Biochemist: The target is the late competence development protein ComFB from Thermotogota: MNKGDSPFLFENIMELVVDEVIEDLLKVPTLQVCRCDRCYIDIKALALNRLPPKYVVTERGEIFAKLGTFRNQVRVDVLKAVIEAIEIVRQRPSHSALSPVFKKE

The starting binder is an antibody Fv: VH: EVQLVESGGGLVQPGGSLRLSCAASGLTLSNDFMSWVRQAPGKGLEWVSVFLIPSFINNADSVKGRFTISRDNSKNTLYLQMNSLRAEDTAVYYCARDPLDDDSGVWGQGTTVTVSS VL: DIQMTQSPSSLSASVGDRVTITCRASQSSLSYLNWYQQKPGKAPKLLIYAASSLQSGVPSRFSGSGSGTDFTLTISSLQPEDFAIYYCQEWDFSRLISTFGPGTKVDIK

Where does it sit?

Structural biologist: All structures and outcomes here are computed, and none is confirmed by experiment. H: and L: mark the binder's heavy and light chains, numbered sequentially; target residues have no prefix. The Fv covers a largely helical surface, where hydrophobic L25, V76, L79 and I83, with loop residues V28 and L31, lie among charged side chains.

Biochemist: With that design as the reference, what does L:Y32E do?

Structural biologist: This CDR-L1 tyrosine rests against V76. The substitution is expected to hurt. The mutant cannot be placed reliably, but a carboxylate probably makes a poor neighbor for valine.

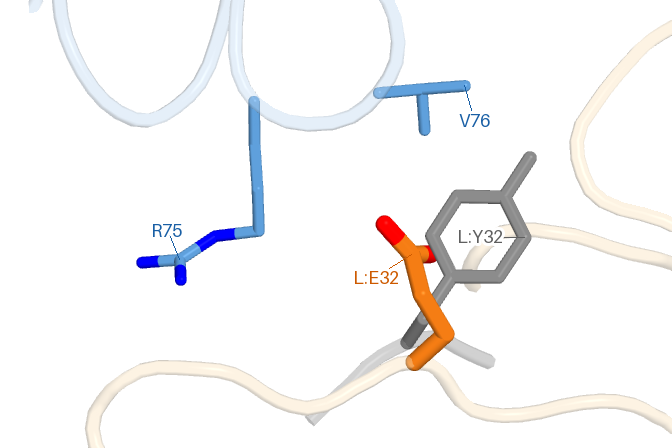
L:Y32E near target R75 and V76, with the old side chain gray, the new one orange and target residues blue. Dashes in these pictures mark polar contacts in a single prediction; the description keeps to bonds found in a majority of the models.

Biochemist: And H:F56T+L:L30N+L:Y32K+L:F93L?

Structural biologist: H:F56 in CDR-H2 covers L25, V28 and L31; L:L30 meets D24 and L25; L:Y32 meets V76; and L:F93 in CDR-L3 meets L79. Predicted affinity is about unchanged, so the reference stays. Threonine touches L31 and I83, asparagine disengages, lysine keeps V76 and leucine moves to R75. New hydrogen bonds, including those from L:S94 to D24 and R75, may offset the losses.

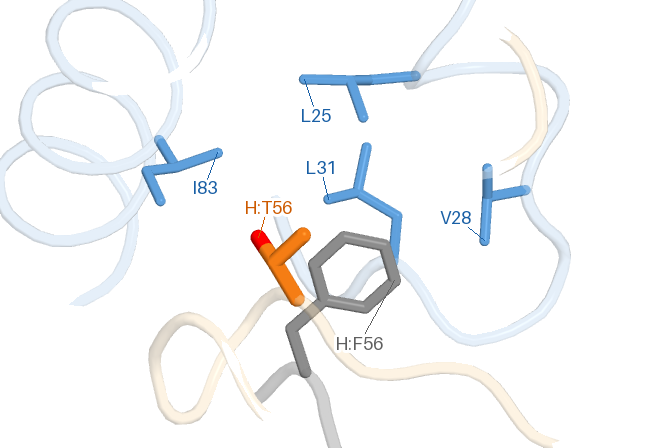
H:F56T with target L25, V28, L31 and I83.

Biochemist: What about H:F33Y+H:F56I+H:L100V+L:L30I?

Structural biologist: H:F33 in CDR-H1 contacts K80 and I83, H:L100 in CDR-H3 contacts V76, and the other two share L25. This mutant is predicted to bind worse. Its placement is uncertain, and no single substitution can be blamed.

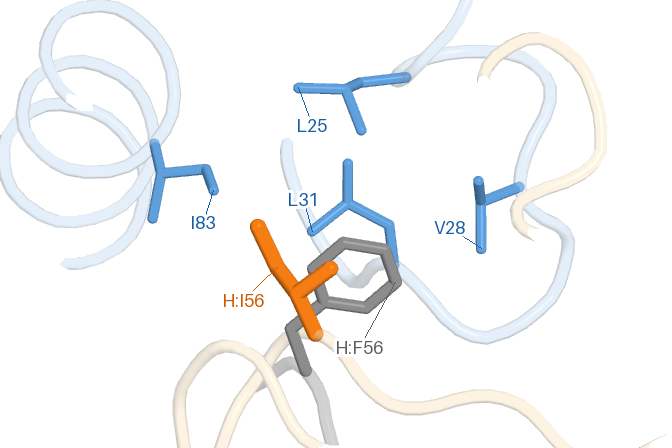
H:F56I with target L25, V28, L31 and I83.

Biochemist: How does H:N31M+H:S55T+H:L100E+L:F93V fare?

Structural biologist: H:N31 grazes E84, H:S55 hydrogen-bonds to E87 and R90, and H:L100 and L:F93 touch V76 and L79, respectively. The set is predicted to be tolerated, without displacing the reference. The binder shifts: methionine lies against E84, threonine keeps E87, and valine reaches R75 and L79. The glutamate forms a salt bridge to K80, perhaps compensating for the one H:D101 loses.

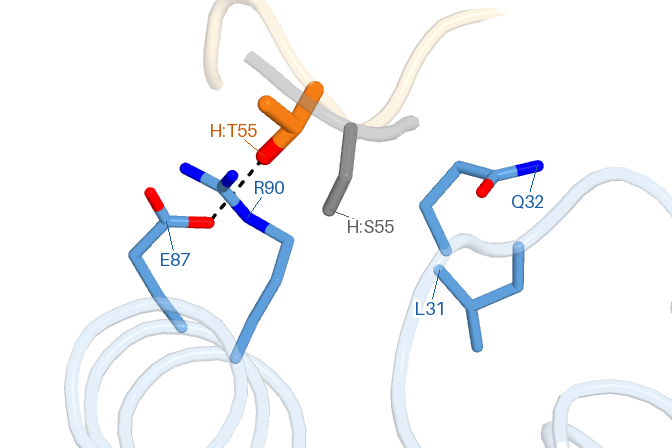
H:S55T with target L31, Q32, E87 and R90.

Biochemist: And H:S55G alone?

Structural biologist: That removes the serine side chain beside E87 and R90. The calculation is essentially indifferent, and serine stays. A backbone hydrogen bond between glycine and Q32 may make up for the lost bonds.

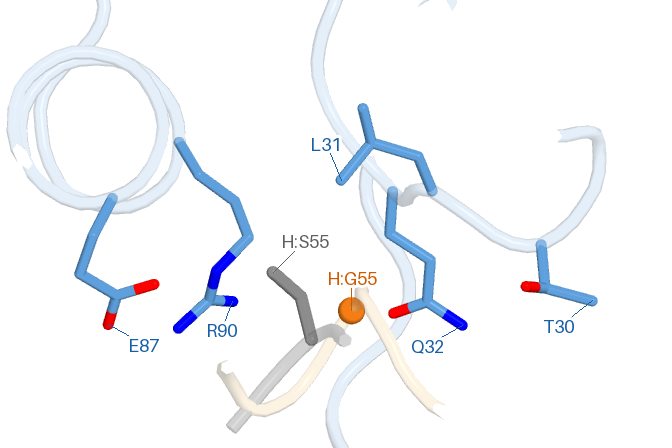
H:S55G with target Q32, E87 and R90.

Biochemist: What happens with H:F33M+H:I53W+L:L30F+L:S94L?

Structural biologist: H:F33 and H:I53 share I83 and also touch K80 and E87, respectively; L:L30 meets D24 and L25, while L:S94 skims V28. Predicted affinity is lower. Three side chains grow, so crowding is conceivable, but there is no dependable geometry to show it.

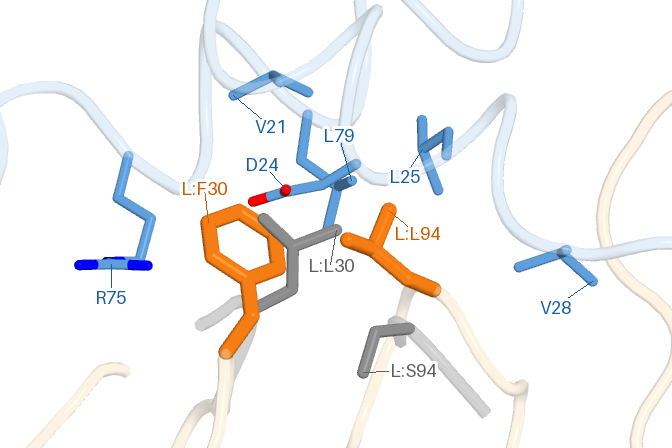
L:L30F+L:S94L laid onto the reference pose, near target D24, L25 and V28.

Biochemist: And H:F56V+H:L100M+L:F93I+L:S94T?

Structural biologist: The original residues face the hydrophobic surface formed by L25, V28, L31, V76 and L79. The combination is disfavored by the calculation. No clear binding arrangement emerges, leaving the cause open.

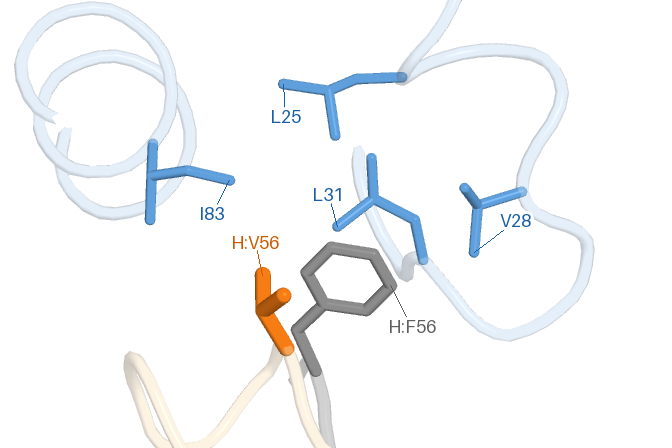
H:F56V with target L25, V28, L31 and I83.

Biochemist: What does L:F93Y do?

Structural biologist: The phenylalanine leans on L79. Adding a hydroxyl is predicted to be damaging. The new contacts are uncertain, but burying a polar group could be costly, which fits nonpolar leucine and valine appearing here in tolerated combinations.

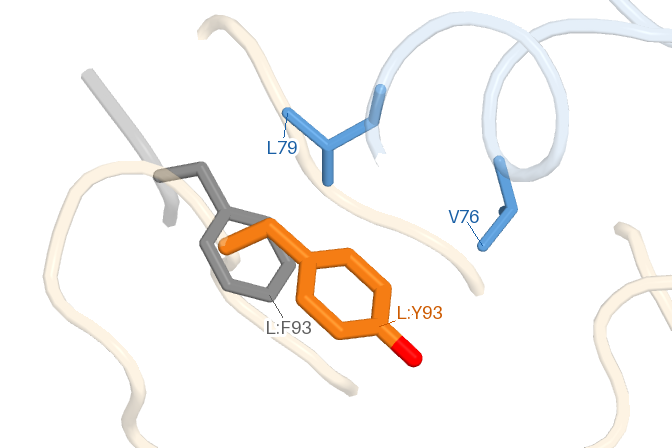
L:F93Y with target V76 and L79.

Biochemist: And L:Y32H?

Structural biologist: This again replaces the tyrosine against V76. The mutant is predicted to bind worse and has no trustworthy placement. A smaller, polar ring presumably covers the valine less well.

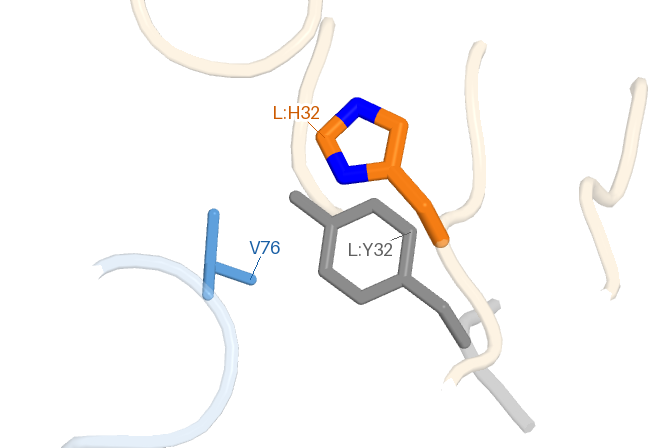
L:Y32H with target V76.

Biochemist: How about H:I53L+L:Y32E+L:F93Y+L:S94P?

Structural biologist: H:I53 touches I83 and E87, and the light-chain residues meet V76, L79 and, marginally, V28. Predicted affinity is far lower, with the complex poorly defined. L:Y32E and L:F93Y are each disfavored alone and probably contribute; the other two cannot be judged separately.

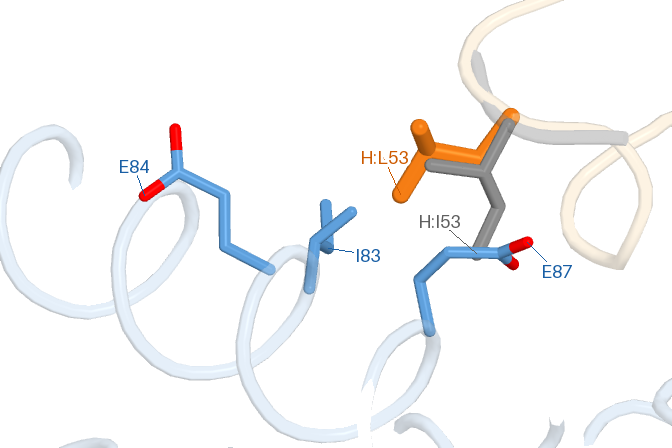
H:I53L with target I83, E84 and E87.

Biochemist: What about L:A50M?

Structural biologist: This CDR-L2 alanine only just reaches V76. Methionine is predicted to be tolerated, but is not carried forward. Both it and H:D101 now contact V76, so extra contact does not guarantee a gain.

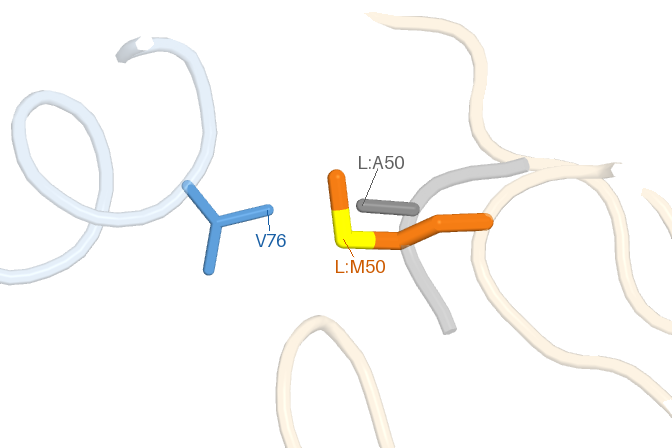
L:A50M with target V76.

Biochemist: And L:Y32F?

Structural biologist: The ring against V76 stays and loses its hydroxyl. That is expected to help, and this mutant becomes the reference. Phenylalanine contacts R75, V76 and L79, while L:L30 gains V21 and H:D101 gains V76. A wholly nonpolar ring probably settles into this patch better than tyrosine, histidine or glutamate.

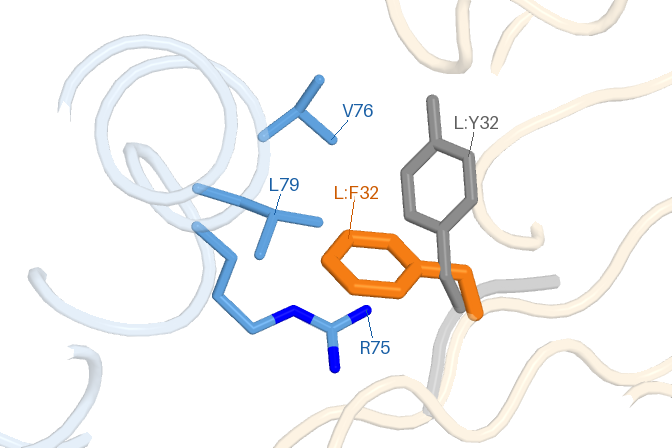
L:Y32F with target R75, V76 and L79.

Biochemist: On that background, what does H:L100M do?

Structural biologist: The leucine sits against V76. Replacing it is disfavored by the calculation. Methionine reaches V76, L79 and K80, while H:D101 loses V76. These contacts do not readily explain the result, though ordering a flexible side chain may carry a cost.

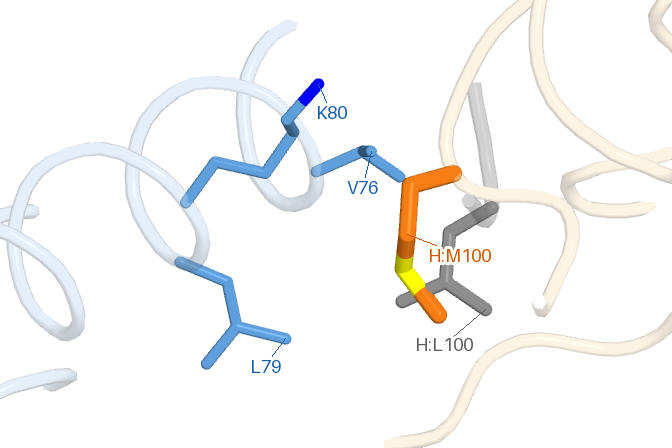
H:L100M with target V76, L79 and K80.

Biochemist: And L:S29F?

Structural biologist: This CDR-L1 serine hydrogen-bonds to D24. The mutant is predicted to bind far better and becomes the reference, retaining L:Y32F. The ring nestles among E20, V21, R71 and R75, and the residue's backbone hydrogen-bonds to R75. Elsewhere, H:S55 gains Q32, while L:L30 releases D24 and L25. Burying V21 and the aliphatic stems of its charged neighbors likely outweighs the lost contacts.

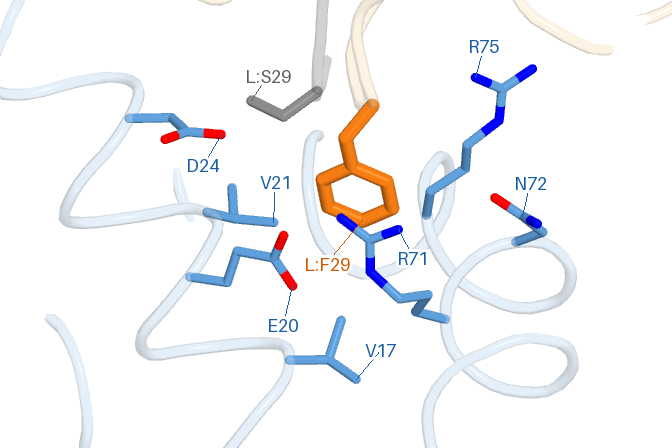
L:S29F with target E20, V21, D24, R71 and R75.

Biochemist: How does H:F33W+H:L52V+H:P54T+L:L96P compare?

Structural biologist: H:F33 contacts I83, which H:L52 brushes; H:P54 meets E87, and L:L96 grazes V28. The set is expected to hurt greatly. Tryptophan adds L79, valine stays marginal, threonine trades E87 for E105, and the new proline has no lasting contact. Removing one proline and introducing another might distort the loops, but no substitution is isolated.

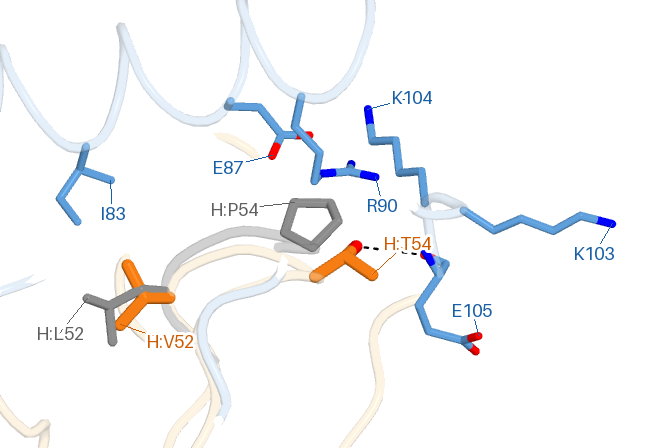
H:P54T+H:L52V with target I83, E87, R90 and E105.

Biochemist: What about H:F56V alone?

Structural biologist: The ring spans L25, V28 and L31. With valine, predicted affinity is lower. It retains only L31, and L:F32 loses L79. L:L96 picks up L25 and V28 and H:N58 hydrogen-bonds to T30, apparently without replacing the ring's coverage in this background.

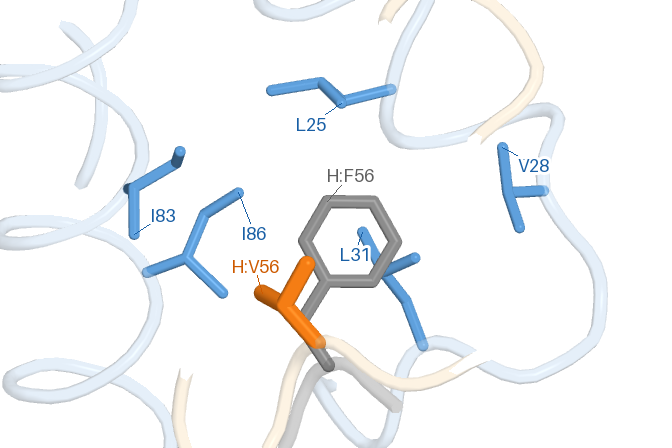
H:F56V with target L25, V28, L31, I83 and I86.

Biochemist: And H:I53V+H:F56V+L:W91M+L:R95I?

Structural biologist: H:I53 meets I83 and E87, and H:F56 spans that same patch. In CDR-L3, L:W91 has no persistent target contact and L:R95 skims V28. The combination is predicted to be advantageous and becomes the reference. H:V53 keeps both partners, H:V56 reaches L31, I83 and I86, and H:L52 closes on I83, although H:D101 loses its K80 salt bridge. The light-chain replacements add no contacts. Since H:F56V alone is disfavored, its companions may let CDR-H2 seat differently, but none can be credited individually.

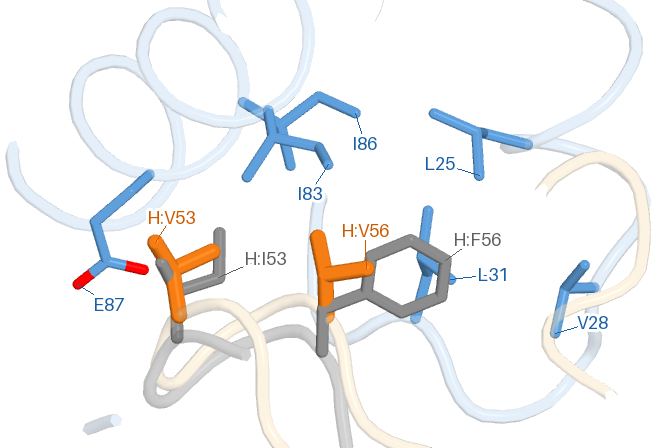
H:F56V+H:I53V with target L31, I83, I86 and E87.

Biochemist: Which design comes out best overall?

Structural biologist: The one carrying H:I53V+H:F56V+L:S29F+L:Y32F+L:W91M+L:R95I. It is predicted to bind far better than the start, with a confidently modelled interface: VH: EVQLVESGGGLVQPGGSLRLSCAASGLTLSNDFMSWVRQAPGKGLEWVSVFLVPSVINNADSVKGRFTISRDNSKNTLYLQMNSLRAEDTAVYYCARDPLDDDSGVWGQGTTVTVSS VL: DIQMTQSPSSLSASVGDRVTITCRASQSFLSFLNWYQQKPGKAPKLLIYAASSLQSGVPSRFSGSGSGTDFTLTISSLQPEDFAIYYCQEMDFSILISTFGPGTKVDIK

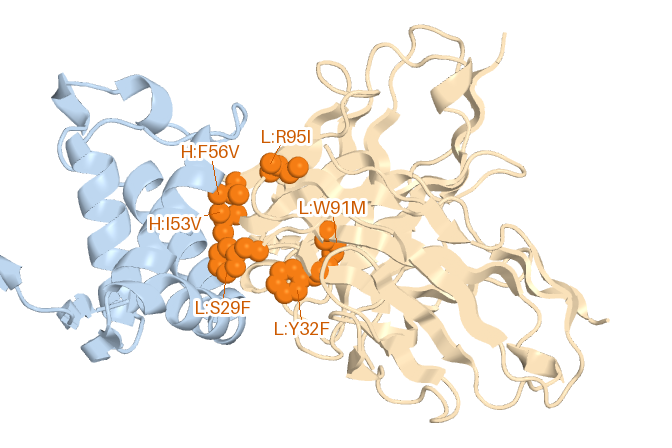
The final complex, with the target pale blue, the binder pale orange and side chains that differ from the start as orange spheres.

Biochemist: So what does this target want from a binder?

Structural biologist: The predictions most clearly favor phenylalanines in CDR-L1: L:F29 against V17, E20, V21, R71 and R75, and L:F32 against R75 and V76. The favored design also keeps nonpolar L:F93 on L79 and H:L100 on V76, and surrounds I83 with H:F33, H:L52, H:V53 and H:V56. Polar side chains supply hydrogen bonds, H:S55 to E87 and H:N58 to T30, although the serine appears replaceable.

The calculations argue against glutamate or histidine in place of L:F32, a hydroxyl on L:F93, methionine in place of H:L100, and shrinking H:F56 to valine without accompanying changes. Overall, they favor hydrophobic side chains that fit the helical surface closely over ones that merely touch more of it.